Designing a minibinder against an ImmA/IrrE family metallo-endopeptidase

The binder covers a patch on an ImmA/IrrE family metallo-endopeptidase from Campylobacterales where the two ends of the target sequence meet residues from further inside the chain. This mostly helical surface mixes aromatic and aliphatic side chains with polar and acidic ones.

Target sequence: MYSPDYVKATNIAADLLLTIPNIKSGRPINFKAILDNQGIIVKIVPELPVEAQLDPVEKIIKIRQDNMPIQRKFFSIAHELGHWFLHSRDKIRNRYSNCDGDYYFEEQEANAFAAELLMPFNEVAKCIMWGYSVMDLMDRFNVSFEFASIRYDFVSNGIY

Starting binder, 93 residues: GKKVRKALARIERELPPELAKPFKRASEKVLEKIEKNKIKNKGDEEIAKLEKEVKEEAKELRKAKKKGDEAAVERIEQRINRTLQYILWFLRQ

The two are predicted to dock like this:
Amino acid sequence: MYSPDYVKATNIAADLLLTIPNIKSGRPINFKAILDNQGIIVKIVPELPVEAQLDPVEKIIKIRQDNMPIQRKFFSIAHELGHWFLHSRDKIRNRYSNCDGDYYFEEQEANAFAAELLMPFNEVAKCIMWGYSVMDLMDRFNVSFEFASIRYDFVSNGIY
Amino acid sequence: GKKVRKALARIERELPPELAKPFKRASEKVLEKIEKNKIKNKGDEEIAKLEKEVKEEAKELRKAKKKGDEAAVERIEQRINRTLQYILWFLRQ
């Protein structure tokens, strides 16, 4: 990979929002709908060395049992789903590096995927037009302040 | 500057009027901020890559319009809009 393909990652997430039944029935989304659709199980595990990990062979997303807010765990699940839909499924993906050399750009693609999946551009744009603050976005989408802030800036400086 | 403005003009020419007008307004707004703050644009290569993407998406849009496929037109317009958002994002970098 020469650089992250943000547009492809974002388009794939947008497509899932349109095609998976009942995906929008939760806050931020109905994770069960997409996980059941793909046969993926989420497990909370106590001694994971990283915050989250996808095992694509066993179809397991492991989330570290720690004090992080549930909203951060939602982002972590969406991020690992990004790897599932966008990237190789041959092996457990290490978040920092592997022998492929492209791993660092894949993390940025997974982030773009998660951002669109959890805070769709068009929905956030409508909220901003209606006068929502970053705090209102946190509540509406059930996401962290950091994520809501980044998304607010991205959308408010774009075309809507 | 001047190189980026030329790329944005080429992108604008690929777009139908309903997308070109909002893109022109948004890109001018971002360029004004960049020029006032003397920010060096680091995203030239990424903008060039996304210009190519817009050209391909615009071809798909024209085909969908010719077929009268309203659902495809809407989906492709949304894809173009997402590409334009990243162009503006890289412009701000």

All structures and binding effects described here are predicted by computation, and none has been measured.

Target residues are always marked as such, and all others belong to the binder. At the start, binder helix 4 supplies most of the interface, running across target Y6, V7, T10 and N11 as well as target F121, F154 and I159. Helix 3 reaches target S3, and helix 2 touches target I159. Each round is made from the best design so far and compared with it.

Problem 1. What happens with E46D+Y86R, in helices 3 and 4?

Solution. The calculation strongly disfavors the pair. E46 originally hydrogen-bonds to target S3, while Y86 rests against target Y6, V7 and F154 and hydrogen-bonds to target T10. The variant has no reliable binding pose. Putting a charge in place of a ring among nonpolar neighbors is a plausible cause, but the shorter acid at position 46 may also contribute.

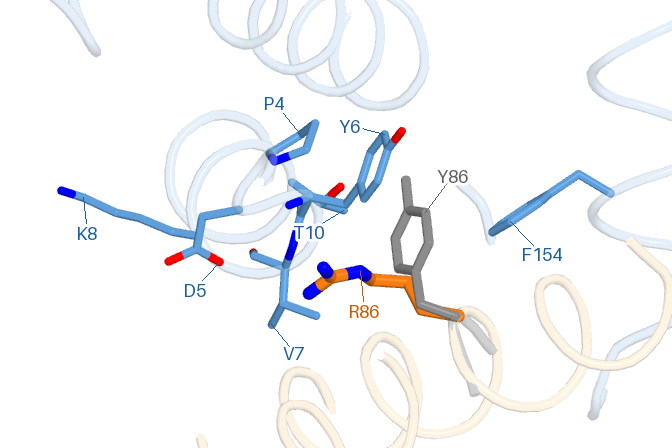
Y86R is overlaid on the earlier pose, with the old side chain gray, the new one orange, and target residues including Y6, V7, T10 and F154 blue. Throughout, dashed lines are the polar contacts of just the one model drawn; the description keeps to bonds found in a majority of the models.

Problem 2. How does R79N, in helix 4, fare?

Solution. It is strongly disfavored. R79 lies against target N11, and the asparagine hydrogen-bonds to that same residue. Elsewhere, E46, Y86 and W89 lose their contacts with target S3, V7 and Y6, respectively, and E53 meets target V7 while approaching the like charge of target D5. The new hydrogen bond apparently cannot make up for these changes.

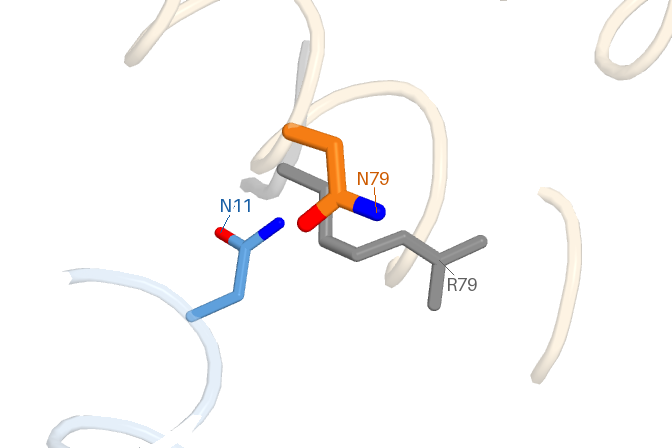
R79N is shown beside target N11.

Problem 3. What follows from P22F+K49Q, in helices 2 and 3?

Solution. This round is heavily disfavored by the calculation. Beforehand, P22 only grazes target I159 and K49 hydrogen-bonds to target S3. Afterward, the binder cannot be placed with confidence. The bulky new ring or the loss of lysine's charged tip could be responsible, and the round does not separate them.

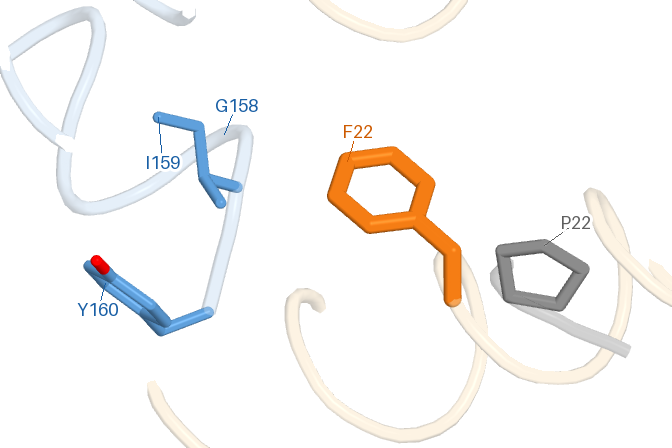
P22F is shown with target G158, I159 and Y160.

Problem 4. What does R92H do at the end of helix 4?

Solution. The calculation disfavors it. Like arginine, histidine touches target N157 and hydrogen-bonds to its backbone, but the pose shifts. P22, A26 and N81 gain contacts with target Y160, while Q85 loses its contact with target F154 and its hydrogen bond to the backbone of target I159. Y86 also loses its bond to target T10. The shorter side chain may keep its partner at the expense of the fit elsewhere.

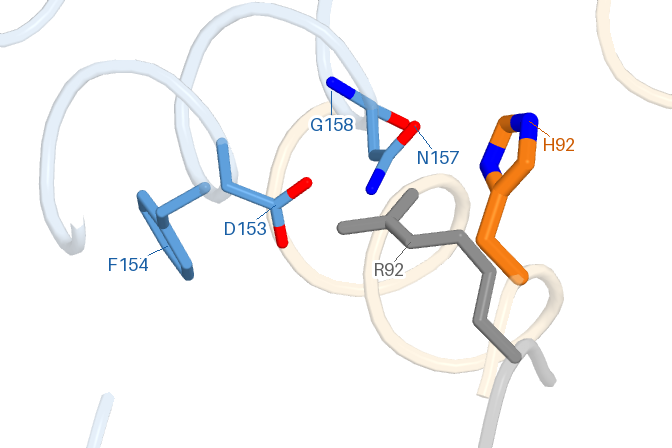
R92H appears with target D153, F154, N157 and G158.

Problem 5. How does the design respond to R82Q, in helix 4?

Solution. The substitution is disfavored by a wide margin. R82 sits against target T10 and hydrogen-bonds to target N11, whereas the glutamine variant yields no dependable pose. Glutamine can still form hydrogen bonds, so the missing feature may be the nonpolar surface of arginine's longer stem.

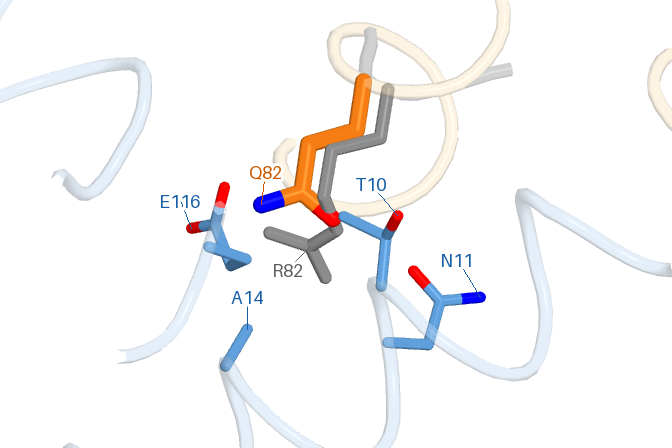
R82Q is overlaid on the earlier pose near target T10, N11, A14 and E116.

Problem 6. What is the effect of K33L, in helix 2?

Solution. It is disfavored. Neither lysine nor leucine makes a lasting contact with the target here, although L88 loses its contact with target G158. The contacts offer no clear explanation.

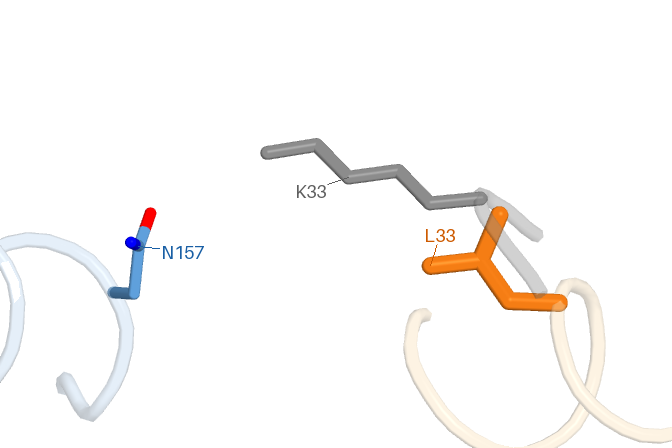
K33L is shown with target N157.

Problem 7. How does T83V, in helix 4, compare?

Solution. The calculation disfavors this exchange of a hydroxyl for a methyl group. Both side chains touch target V7, but the binder shifts, bringing P22 and A26 against target Y160 and E53 near the like charge of target D5. Q85 and Y86 lose the same contacts as in round 4, which suggests that the cost lies in the altered pose.

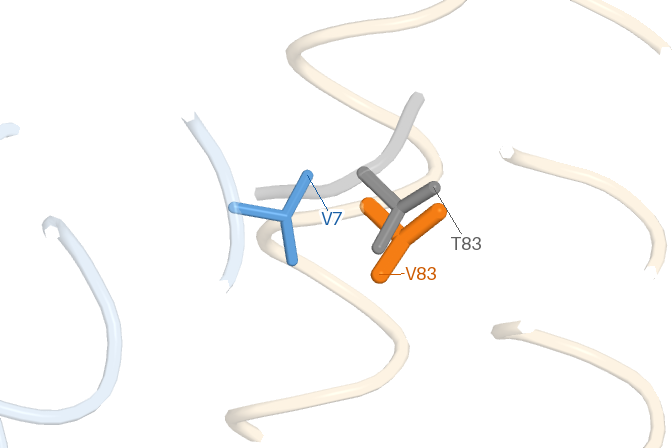
T83V appears beside target V7.

Problem 8. What comes of E57Q+Q85G, in helices 3 and 4?

Solution. The calculation is essentially indifferent, so the starting design remains the best design so far. E57 only brushes target V7 and N11, and Q57 has no stable contact. Q85 lies against target F121, F154, G158 and I159 and hydrogen-bonds to the backbone of the last. Glycine gives up nearly all of this, but N81 now meets target F121 and hydrogen-bonds to target N122, which may compensate.

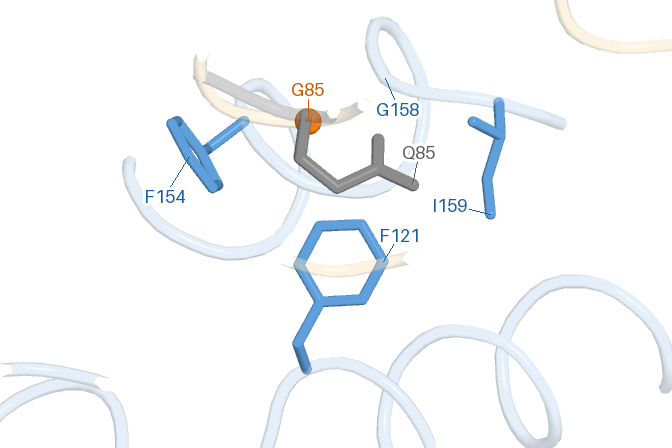
Q85G is shown with target F121, F154, G158 and I159.

Problem 9. What happens with R79P+R92L, both in helix 4?

Solution. Together they are strongly disfavored. R79 originally touches target N11 and R92 hydrogen-bonds to the backbone of target N157, but the variant has no trustworthy pose. Proline tends to disrupt a helix, and a leucine side chain cannot form hydrogen bonds, so either substitution could be at fault.

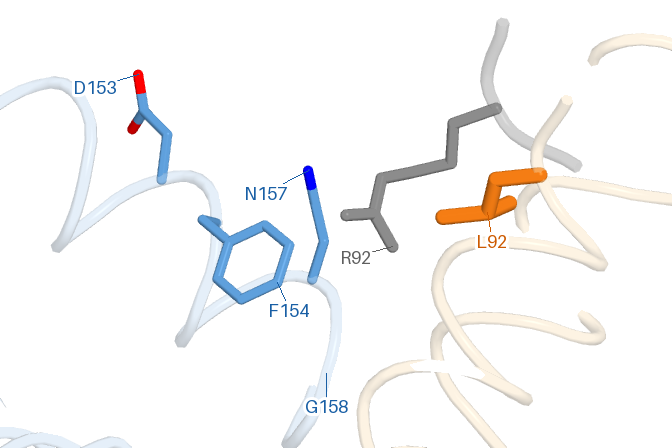
R92L appears with target D153, F154, N157 and G158.

Problem 10. How does E57L+Y86L, in helices 3 and 4, fare?

Solution. The calculation heavily disfavors it, and no reliable pose emerges. E57 has only glancing contacts to lose, whereas Y86 engages target Y6, V7, T10 and F154. Leucine is nonpolar but lacks tyrosine's ring and hydroxyl. That makes position 86 the likelier cause, although its effect is not isolated.

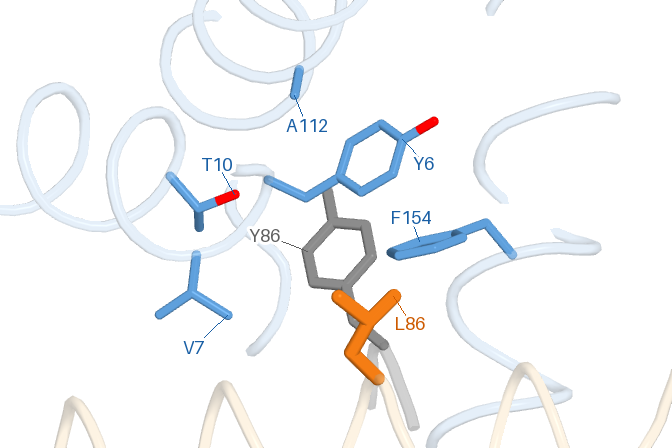
Y86L is shown among target Y6, V7, T10, A112 and F154.

Problem 11. What does W89K do in helix 4?

Solution. It is strongly disfavored. W89 lies against the rings of target Y6 and F154, and with lysine the binder's placement becomes uncertain. A flexible, charged chain is probably a poor replacement for a broad ring on this aromatic surface.

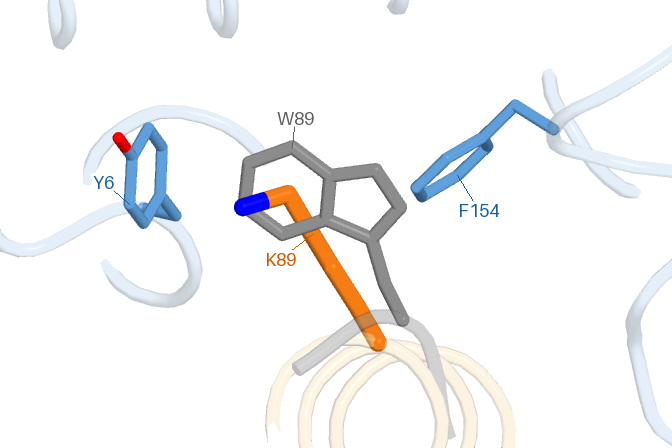
W89K appears beside target Y6 and F154.

Problem 12. What follows from L50W+Q85A, in helices 3 and 4?

Solution. The pair is favored by the calculation and is carried forward in the new best design so far. L50 only grazes target V7, while the larger tryptophan lies against target Y6 and V7. Alanine at position 85 keeps the contacts with target F121 and F154 but gives up those with target G158 and I159, including the hydrogen bond.

Elsewhere, K49 gains a salt bridge to target D5, and Y86 settles against target T10. In exchange, E53 nears the like charge of target D5, L88 leaves target I159, and F90 leaves target Y6. Extra nonpolar surface at position 50 and a small helix-forming residue at position 85 may both help, but neither can be credited alone.

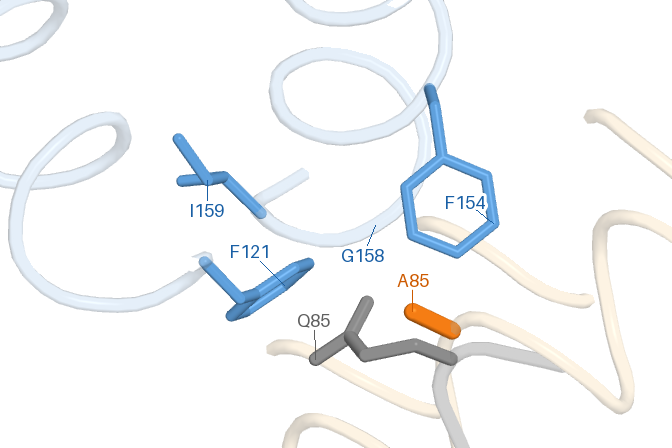
Q85A is shown with target F121, F154, G158 and I159.

Problem 13. How does the design respond to R82I, in helix 4?

Solution. The calculation favors it, and it joins L50W+Q85A in the best design so far. Isoleucine retains arginine's contacts with target T10 and F121 but loses the hydrogen bond to target N11. R75 now hydrogen-bonds to both the side chain and backbone of that residue, and P22 meets target I159. E46 no longer packs against target S3, nor W50 against target Y6. Taken with R82Q, this suggests that position 82 mainly needs nonpolar bulk.

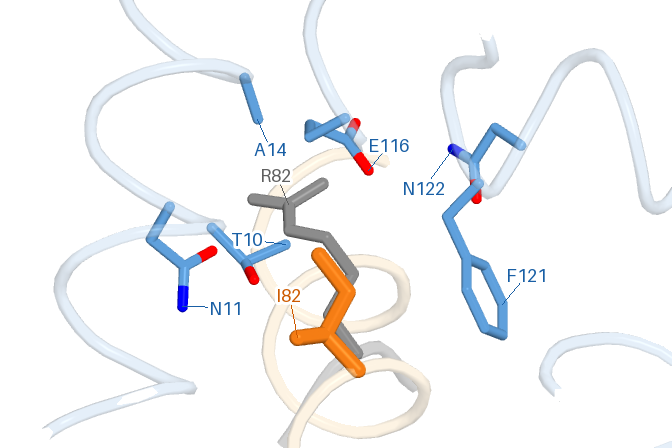
R82I appears with target residues including T10, N11 and F121.

Problem 14. What is the effect of R79K, in helix 4?

Solution. The result is about even, and R79 is kept. In this design, arginine touches target N11 and forms a salt bridge with target D15. Lysine lacks that bridge and only skims target N11, so the bridge seems dispensable. Its length or positive charge may explain why it is tolerated where asparagine, tried in the starting design, is not.

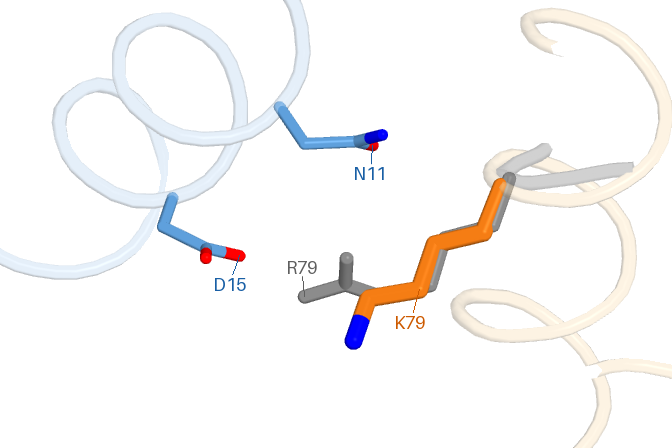
R79K is shown beside target N11 and D15.

Problem 15. How does Q78G, in helix 4, compare?

Solution. It is disfavored by a large margin. Q78 rests against target N122, which glycine hardly reaches. R75 loses both hydrogen bonds to target N11 and P22 leaves target I159, although E74 gains a salt bridge to target K126. Glycine may both remove a support and loosen this stretch of helix.

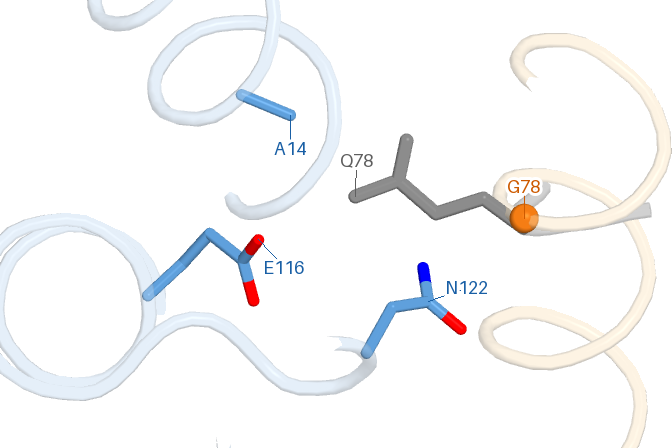
Q78G appears with target A14, E116 and N122.

Problem 16. What comes of W50V+I82A, in helices 3 and 4?

Solution. The calculation strongly disfavors the combination. W50 covers target V7, and I82 sits against target T10 and F121. With both side chains made smaller, no dependable pose is found. Lost nonpolar contact is the likely reason, though each position's share is unknown.

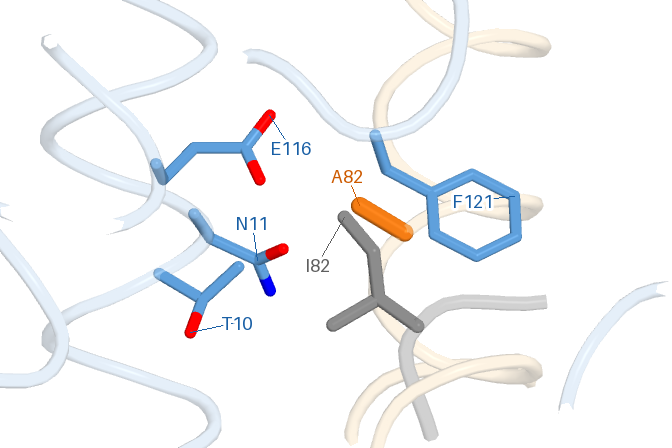
I82A is shown with target T10, N11, E116 and F121.

Problem 17. What happens with Y86F+W89Q, both in helix 4?

Solution. This pair is disfavored. Phenylalanine keeps tyrosine's contacts with target Y6, V7 and F154, but neither touches nor hydrogen-bonds to target T10. Glutamine keeps tryptophan's contact with target F154 but loses target Y6. P22 and L84 also leave target I159, and L88 leaves target G158. The missing hydroxyl, the missing indole ring or both could account for the result.

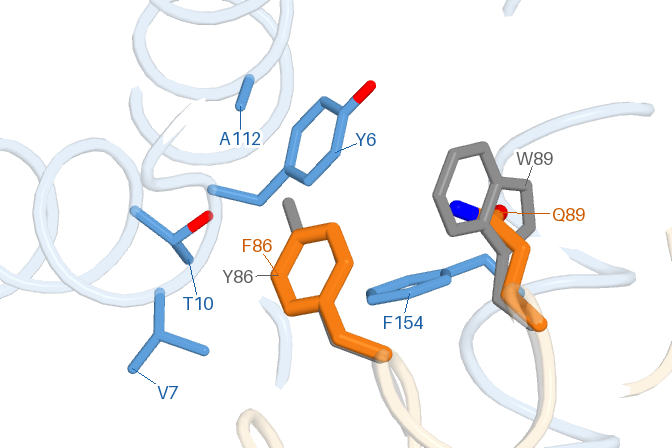
Y86F+W89Q appears among target Y6, V7, T10, A112 and F154.

The best design overall comes from round 13 and carries L50W+R82I+Q85A. The calculation favors it over the start, and its interface is predicted with confidence.

Final binder: GKKVRKALARIERELPPELAKPFKRASEKVLEKIEKNKIKNKGDEEIAKWEKEVKEEAKELRKAKKKGDEAAVERIEQRINITLAYILWFLRQ

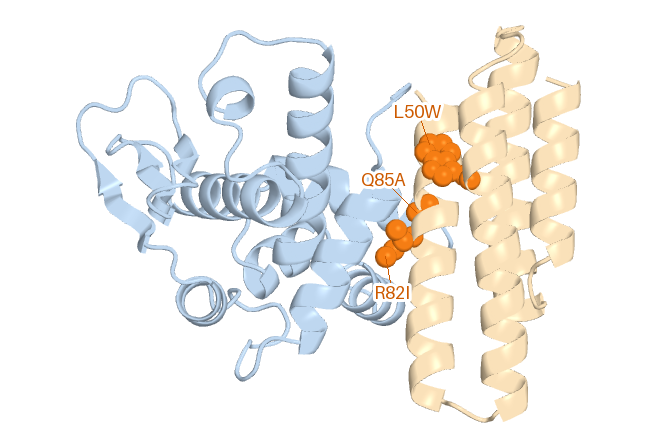
The whole final complex is shown with the target pale blue, the binder pale orange, and the side chains that differ from the start as orange spheres.

Against this target, the predictions favor a helix with an aromatic and nonpolar center. Y86 and W89 cover target Y6 and F154, and the tyrosine also hydrogen-bonds to target T10. Position 82 suits a substantial nonpolar side chain, such as isoleucine, against target T10 and F121. A large ring at position 50 over target V7 and a small alanine at position 85 beside target F121 and F154 are favored as a pair.

Around this center, the predictions favor keeping polar residues: Q78 at target N122, T83 at target V7, R92 at target N157, and arginine or lysine at position 79. The final model also pairs R75 with target N11 and D15, and K49 with target D5, though neither binder residue is tested alone. The predictions argue against removing the central aromatic rings, placing glutamine at position 82 or asparagine at position 79, and cutting position 78 down to glycine. They also argue against substitutions that preserve a local contact while shifting the binder enough to break the hydrogen bond from Y86 to target T10.